Client: What surface of the target, a DsrE family protein from Hahella, does this antibody Fv cover?

Consultant: A patch of strands and loops rich in methionine and other nonpolar residues, bordered by helices that carry charges. All structures and binding effects here are computed predictions rather than measurements.

Client: The target is: MDTKEIWLIYHKASLNPNTPMNMDGSTYAVGIIAAPGKDLQDALVRFHELLKSNHMELLDLWKCIKHNANDYGLANEDPNEIERAIHKAQEHGKAFYACGLSSEVLAAQGIK

The starting design is: VH: EVQLVESGGGLVQPGGSLRLSCAASGFLYSGGYDHWVRQAPGKGLEWVASINEKDGSTSYADSVKGRFTISADTSKNTAYLQMNSLRAEDTAVYYCARYYNFYKLYWGQGTLVTVSS VL: DIQMTQSPSSLSASVGDRVTITCRASQSIDNSLAWYQQKPGKAPKLLIYSADMDASGVPSRFSGSRSGTDFTLTISSLQPEDFATYYCQQSYGRRRTFGQGTKVEIK

A model of the two together, with the target as the first chain:
Amino acid sequence: MDTKEIWLIYHKASLNPNTPMNMDGSTYAVGIIAAPGKDLQDALVRFHELLKSNHMELLDLWKCIKHNANDYGLANEDPNEIERAIHKAQEHGKAFYACGLSSEVLAAQGIK
Amino acid sequence: EVQLVESGGGLVQPGGSLRLSCAASGFLYSGGYDHWVRQAPGKGLEWVASINEKDGSTSYADSVKGRFTISADTSKNTAYLQMNSLRAEDTAVYYCARYYNFYKLYWGQGTLVTVSS
Amino acid sequence: DIQMTQSPSSLSASVGDRVTITCRASQSIDNSLAWYQQKPGKAPKLLIYSADMDASGVPSRFSGSRSGTDFTLTISSLQPEDFATYYCQQSYGRRRTFGQGTKVEIK
Repeated sequence: MDTKEIWLIYHKASLNPNTPMNMDGSTYAVGIIAAPGKDLQDALVRFHELLKSNHMELLDLWKCIKHNANDYGLANEDPNEIERAIHKAQEHGKAFYACGLSSEVLAAQGIK
Repeated sequence: EVQLVESGGGLVQPGGSLRLSCAASGFLYSGGYDHWVRQAPGKGLEWVASINEKDGSTSYADSVKGRFTISADTSKNTAYLQMNSLRAEDTAVYYCARYYNFYKLYWGQGTLVTVSS
Repeated sequence: DIQMTQSPSSLSASVGDRVTITCRASQSIDNSLAWYQQKPGKAPKLLIYSADMDASGVPSRFSGSRSGTDFTLTISSLQPEDFATYYCQQSYGRRRTFGQGTKVEIK
């Protein structure tokens, strides 16, 4: 199976002091991960692999949607973060963060 | 627009002191990590110090420990590097850096510190 | 301290070439490795964080990978603007260490 569908997984995960992605001293992040999978269960395997390899624990997961090719932004410039993550997930067969907000950024913006 | 601006560099004699400042402006928040990174002329990058503004914890490279002190004033959105007992090998361009989130890093323009007799 | 051994120290390559730069950590650092690009007279720019994740606005030709304590930055098709010095940096724990840098010259 050379090509897998890409799932966008909306989640909240812990950030510890030693978490590789914890660049700003946060305790959690909310975000979207692009994960390849023939179905959602398969995509969640790669999603959890990303979290585990980065010492993150899943705290909440509230949306998983299959990527729709018609939802791509315009491709005549650099792709947006979601499109880049989808492309990378397809290319490398593993999960990539598309975008997110750390707990420090959320607090600075007055968002919990 | 988000900016980090260093100041306080200059020429100083060995054994002297300088205080560097890193002022943040724009939508860059405070409360995360502040970093100082230096680069001696013609050399590579060297991490110097970091502070977590949230809990005040600090870390230092062995080359500066005991001589340099990193601090922050969150009300002014400014980080500081107090450099004491300066040596010739401390001569470098000093950059401050701060992450926004976990995928974007902002840097200042650098400030030159020259330690020379 | 954790040492980061970067190789090669310099290289020359033609536009369109695939370029590979490696860093080896002296101990396990998990995915706590970043890659930076620095052009003369400029502050460094973050390219890759967490070993293989793209920083904001980084061209897709840049990719990172990890095998154990060996980390690789790949430029799939070298462009004229990629002339620069590249550094890896570990951020495992509270201390940080840069590799010595790799100067990439376009020829």

Numbering runs sequentially along each chain. Binder residues carry VH or VL, and all others are the target's.

The first trial is VH Y29R/Y100Q with VL N31Y. VH Y29 in CDR-H1 rests on target E104 and A108, VH Y100 in CDR-H3 on V105, and VL N31 in CDR-L1 on P20. What happens?

Consultant: This is expected to be a weaker binder. Both new VH side chains only graze the target, while VL Y31 shifts to S53. Lost aromatic packing against the helix may be the cost.

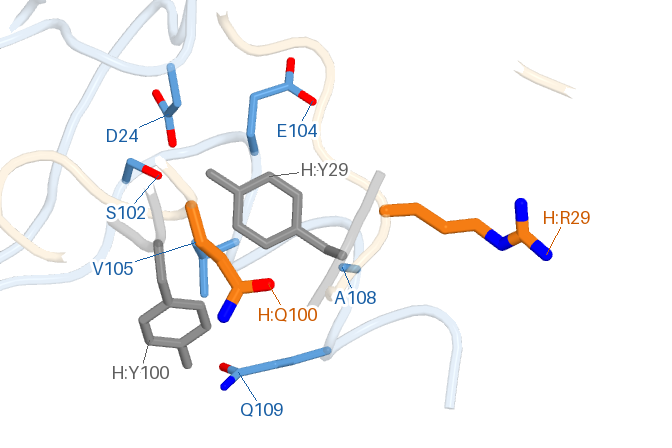
VH Y29R/Y100Q near target E104, V105 and A108, with old side chains gray, new ones orange and target residues blue. Dashes in these pictures mark polar contacts in a single prediction; the text goes by what most predictions agree on, which may be fewer bonds.

Client: What about VH F102M in CDR-H3, where the ring lies against target M21, A29, Y97 and G100?

Consultant: A weaker binder is expected. Methionine touches the same residues, so the contacts don't explain it.

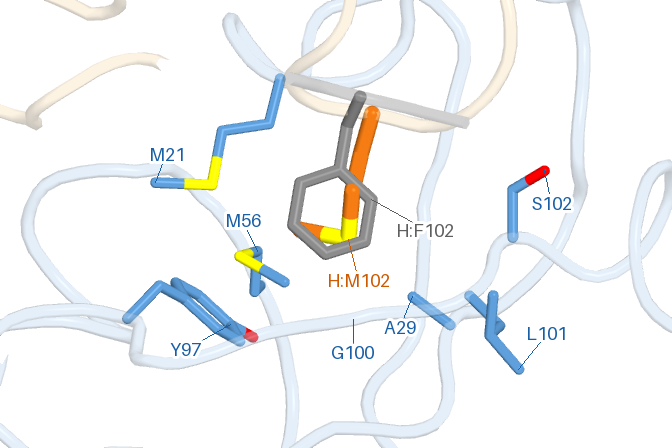
VH F102M among target M21, A29, Y97 and G100.

Client: And VL S32F in CDR-L1? The serine hardly reaches target P20.

Consultant: That is expected to be a stronger binder and becomes the best design so far. The ring covers T19, P20 and H55, probably burying loop surface that serine leaves open. Hydrogen bonds to N18 and N54 also appear elsewhere.

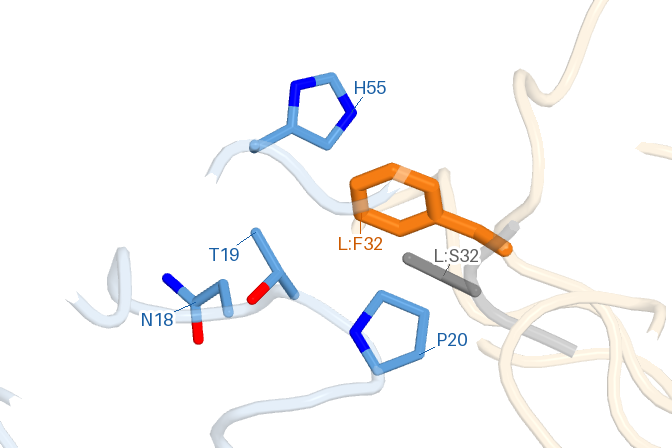
VL S32F beside target T19, P20 and H55.

Client: Building on that, what does VH Y100F do? The tyrosine sits on target V105.

Consultant: It is expected to make a weaker binder. Phenylalanine still sits on V105, and the contacts offer no clear reason.

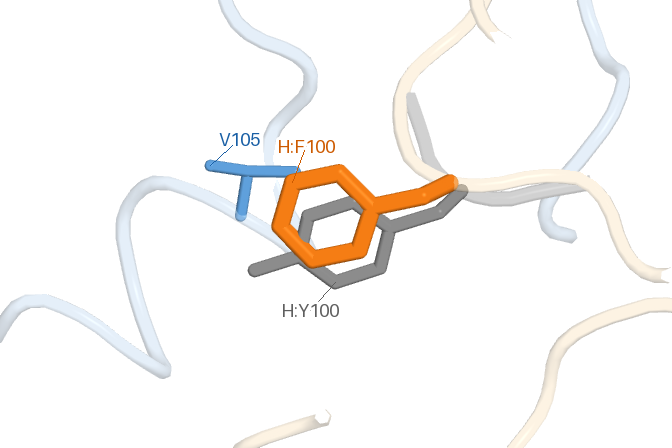
VH Y100F beside target V105.

Client: Consider VH Y99V/F102M with VL M53Q. VH Y99 in CDR-H3 touches target M23, VH F102 occupies the nonpolar patch, and VL M53 in CDR-L2 touches L50.

Consultant: Together they are expected to give a stronger binder, and all are carried forward. VH V99 meets M23 and D24, and VH M102 keeps A29, Y97 and G100. VL Q53 lies against M21, L50 and F96 and hydrogen-bonds to the Y97 backbone. An amide suits an exposed strand backbone, which may help, but no substitution can take sole credit.

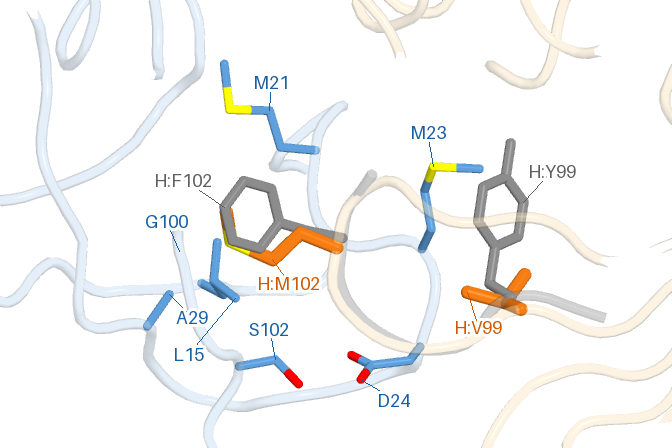
VH Y99V/F102M near target M21, M23, D24 and A29.

Client: How about VH N101G? This CDR-H3 asparagine hydrogen-bonds to target G100 and S102 and touches L101 and V105.

Consultant: The design is expected to be a weaker binder. Glycine makes only a backbone hydrogen bond to D24, which apparently doesn't compensate in this setting.

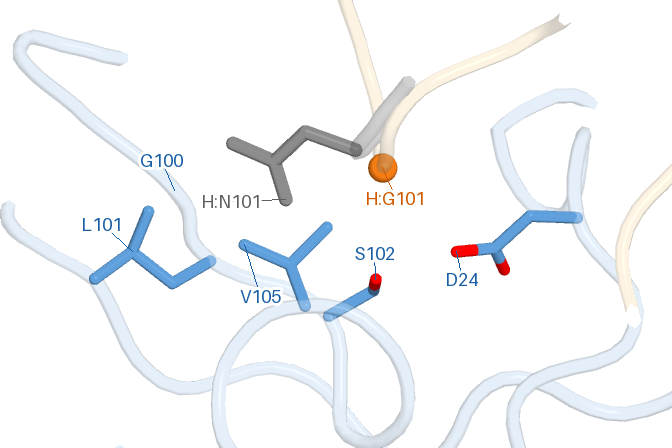
VH N101G near target D24, G100 and S102.

Client: Take VH L28A/Y103P with VL A55R. VH L28 in CDR-H1 touches target Q109, VH Y103 in CDR-H3 covers C99 and G100 and bonds to the latter's backbone, and VL A55 in CDR-L2 skims R84.

Consultant: A much weaker binder is expected. VH P103 contacts M23 instead, VH A28 just brushes A108, and VL R55 brings positive charge near R84. Losing the tyrosine's hold on the strand is a plausible cause, though it isn't isolated.

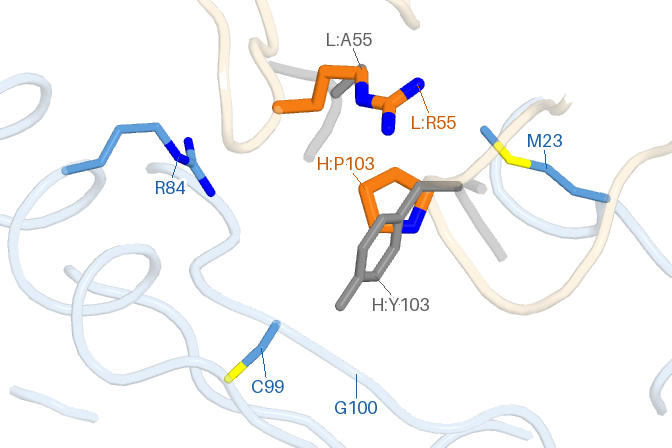
VH Y103P and VL A55R with target M23, R84, C99 and G100.

Client: What of VH V99F/M102F with VL F32G? The old residues touch, in order, target M23 and D24, the patch around Y97, and N18 through P20.

Consultant: This is expected to be a comparable binder, so the best design so far stands. VH F99 keeps M23 and VH F102 adds M21. VL G32 nearly loses contact, but VL Y92 takes over N18 through P20, perhaps standing in for the missing ring.

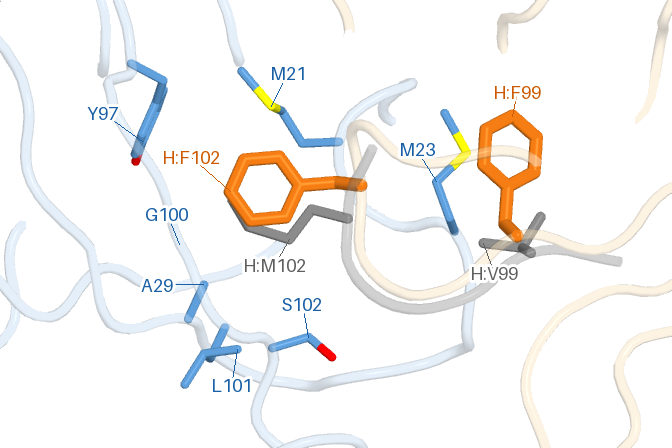
VH V99F/M102F near target M21, M23, A29 and Y97.

Client: And VH Y29K/Y100F/N101Y? VH Y29 bonds to target D24 and covers E104, V105 and A108, VH Y100 touches V105, and VH N101 bonds to G100 and S102.

Consultant: The expectation is a weaker binder. VH K29 has no lasting contact, VH F100 only grazes V105, and VH Y101 meets L101 and V105 without the hydrogen bonds. Both lost packing and lost bonds may contribute.

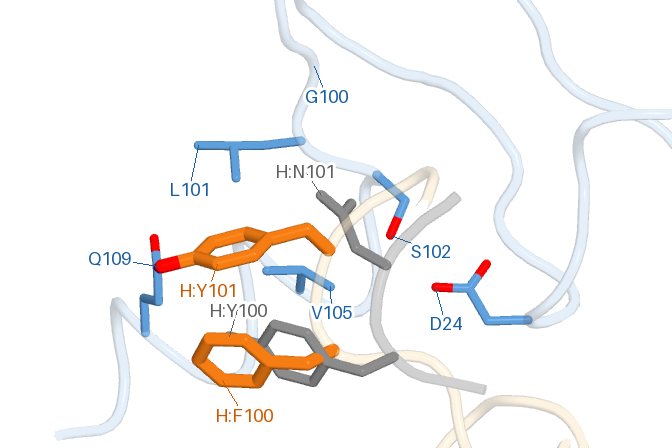
VH Y100F/N101Y near target G100, L101, S102 and V105.

Client: Next is VH M102W with VL F32L/D52W. VH M102 sits by target Y97, VL F32 covers N18 through P20, and VL D52 in CDR-L2 forms a salt bridge with K94.

Consultant: It is expected to be an equally strong binder, more or less, and isn't kept. VH W102 fits the patch and VL L32 retains T19 and P20. VL W52 lies on K94 and F96 and bonds to the A95 backbone, possibly offsetting the lost salt bridge.

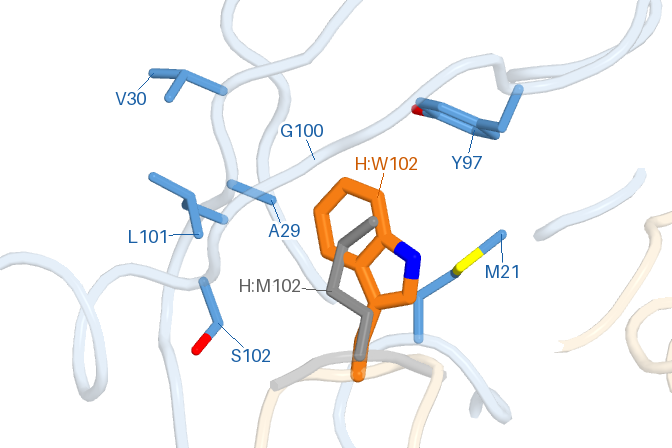
VH M102W among target M21, A29, Y97 and S102.

Client: What about VH Y100L alone, replacing the ring on target V105?

Consultant: Expect a similar binder. Leucine scarcely reaches V105, so close packing there seems dispensable in this design.

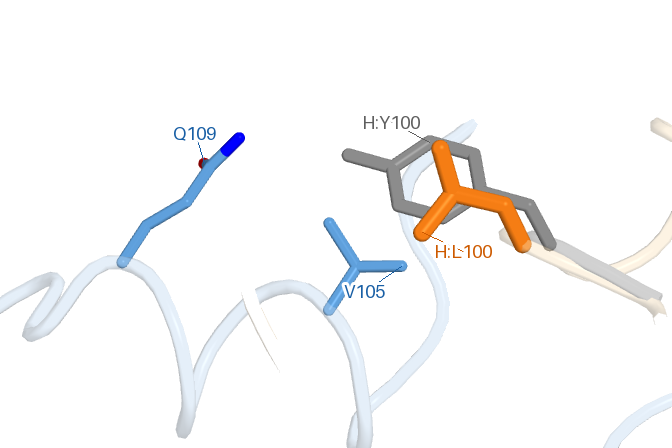
VH Y100L near target V105 and Q109.

Client: And VH Y33R, where the CDR-H1 tyrosine leans on target D24?

Consultant: Neither a stronger nor a weaker binder is expected. Arginine bonds to the N22 backbone, perhaps an even trade.

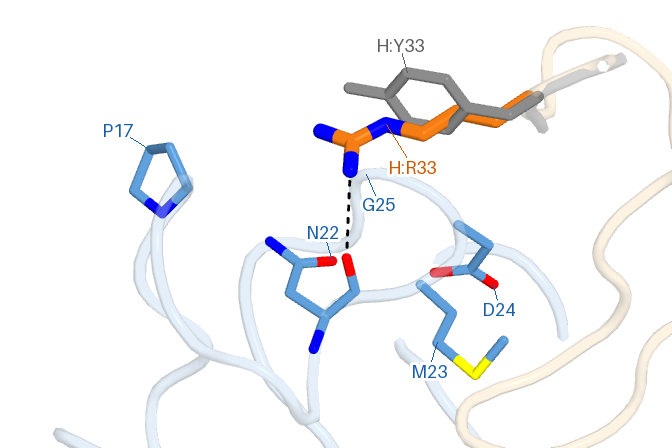
VH Y33R near target N22, M23 and D24.

Client: How does VH L28W with VL F32V/S50F fare? VH L28 touches target Q109, VL F32 spans N18 through P20, and VL S50 in CDR-L2 touches M21.

Consultant: That is expected to be a far weaker binder. VH W28 finds no stable contact, VL V32 keeps only P20, and VL F50 lies on P20 and M21. The added ring may crowd this loop, since VL Q53 loses M21, but the blame could be shared.

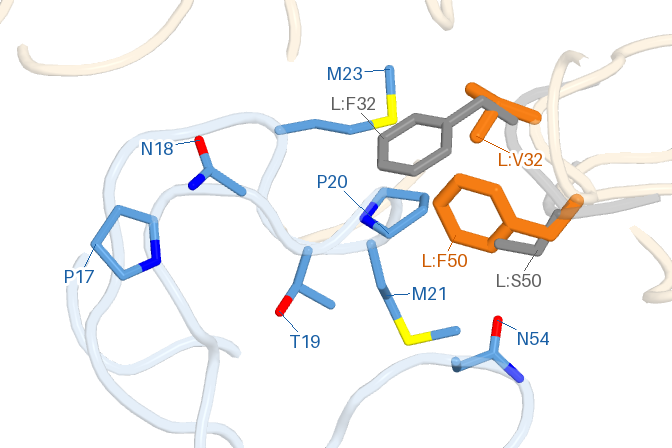
VL F32V/S50F beside target N18, T19, P20 and M21.

Client: What about VH L28Y/Y100Q/N101V? The old residues touch target Q109, V105, and G100 through S102, respectively.

Consultant: They are expected to yield a weaker binder. VH Y28 and VH Q100 make only glancing contact. VH V101 touches L15, M21 and S102, but its side chain cannot hydrogen-bond, which may contribute.

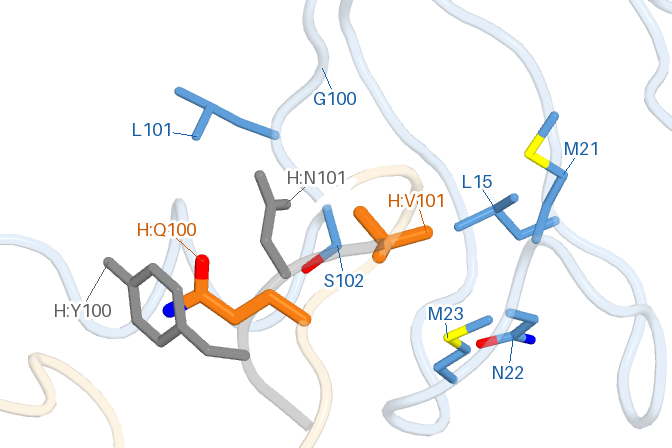
VH Y100Q/N101V near target L15, M21, M23 and S102.

Client: And VH N52K/Y100L/L105E? VH N52 in CDR-H2 and VH L105 in CDR-H3 have no lasting target contact, while VH Y100 touches V105.

Consultant: A stronger binder is expected, making this the best design so far. VH K52 reaches G25 and bonds to its backbone, while VH L100 and VH E105 touch the target only lightly. The long lysine is a plausible contributor, since VH Y100L alone changes little, but it can't be separated from VH L105E.

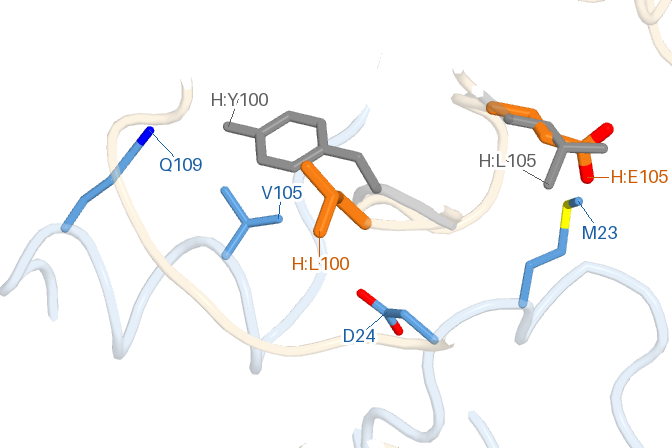
VH Y100L/L105E near target M23, D24 and V105.

Client: Consider VH K52I with VL D30N/Q53F. VH K52 bonds to target G25, VL D30 in CDR-L1 to H55, and VL Q53 to the A95 and Y97 backbone.

Consultant: This is expected to be a much weaker binder, and its placement on the target is too uncertain to describe. Isoleucine and phenylalanine side chains cannot make those backbone bonds, which may be why.

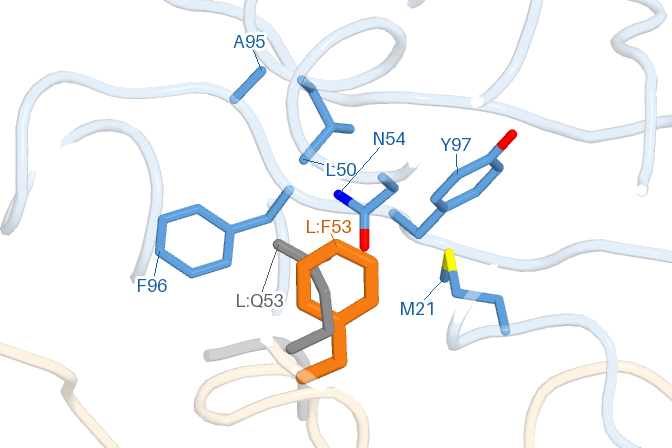
VL Q53F near target L50, A95, F96 and Y97.

Client: What does VH N101G do in this background? The asparagine bonds to the target's G100 and S102 backbone and touches V105.

Consultant: Here it is expected to give a comparable binder and isn't adopted. Glycine again bonds to D24. The asparagine has already lost its bond to the S102 side chain, so there may be less to give up.

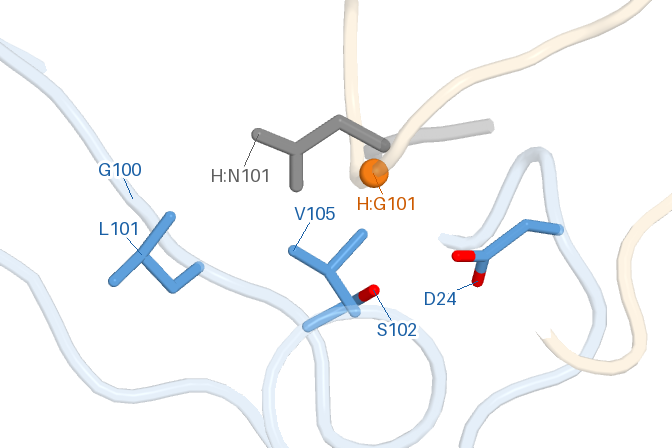
VH N101G near target D24, G100, S102 and V105.

Client: And VH D55S, at a CDR-H2 position with no persistent target contact?

Consultant: An equivalent binder is expected. Serine makes no steady contact either, probably explaining the indifference.

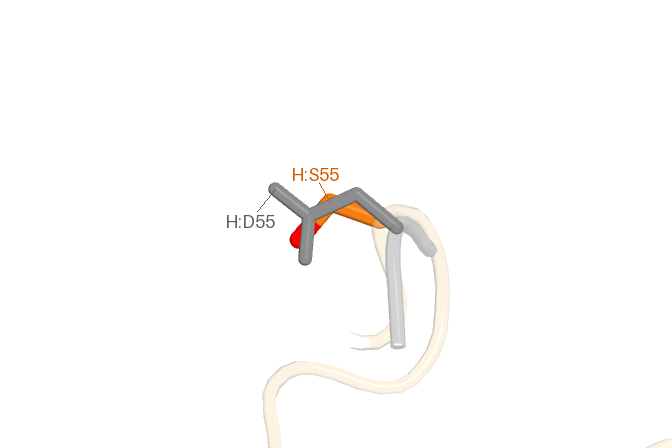
VH D55S, with no target residue close enough to draw.

Client: Which design is best overall?

Consultant: The one with VH N52K/Y99V/Y100L/F102M/L105E and VL S32F/M53Q. It is expected to be a far stronger binder than the start, and its interface is predicted with confidence.

Its sequence is: VH: EVQLVESGGGLVQPGGSLRLSCAASGFLYSGGYDHWVRQAPGKGLEWVASIKEKDGSTSYADSVKGRFTISADTSKNTAYLQMNSLRAEDTAVYYCARVLNMYKEYWGQGTLVTVSS VL: DIQMTQSPSSLSASVGDRVTITCRASQSIDNFLAWYQQKPGKAPKLLIYSADQDASGVPSRFSGSRSGTDFTLTISSLQPEDFATYYCQQSYGRRRTFGQGTKVEIK

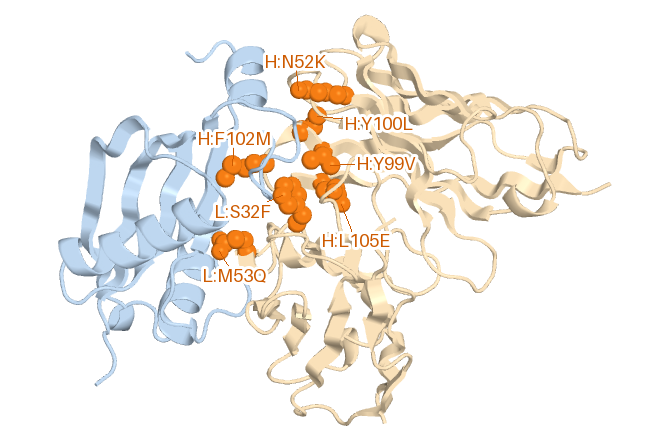
The final complex, with the target pale blue, the binder pale orange and side chains that differ from the start as orange spheres.

Client: So what does this target want?

Consultant: The predictions favor nonpolar cover surrounded by hydrogen bonds. That means a sizeable hydrophobic side chain at VH 102 against M21, A29 and Y97, tyrosines at VH 29 on the helix and VH 103 on the strand, and a ring over N18 through P20, from VL 32 or possibly VL 92.

They also favor side chains that bond to the target's backbone: VL Q53 to A95 and Y97, VH K52 to G25 and, depending on background, VH N101 to G100 and S102. At the rim, VH K54 pairs with E104, VL D52 with K94, and VL D54 with R84 and K88, though none is tested alone.

Avoid combinations that strip those tyrosines, make VH 52 and VL 53 both nonpolar, or add bulk at VH 28 and VL 50. These warnings come from grouped substitutions, and a substitution's predicted effect can change with the rest of the design.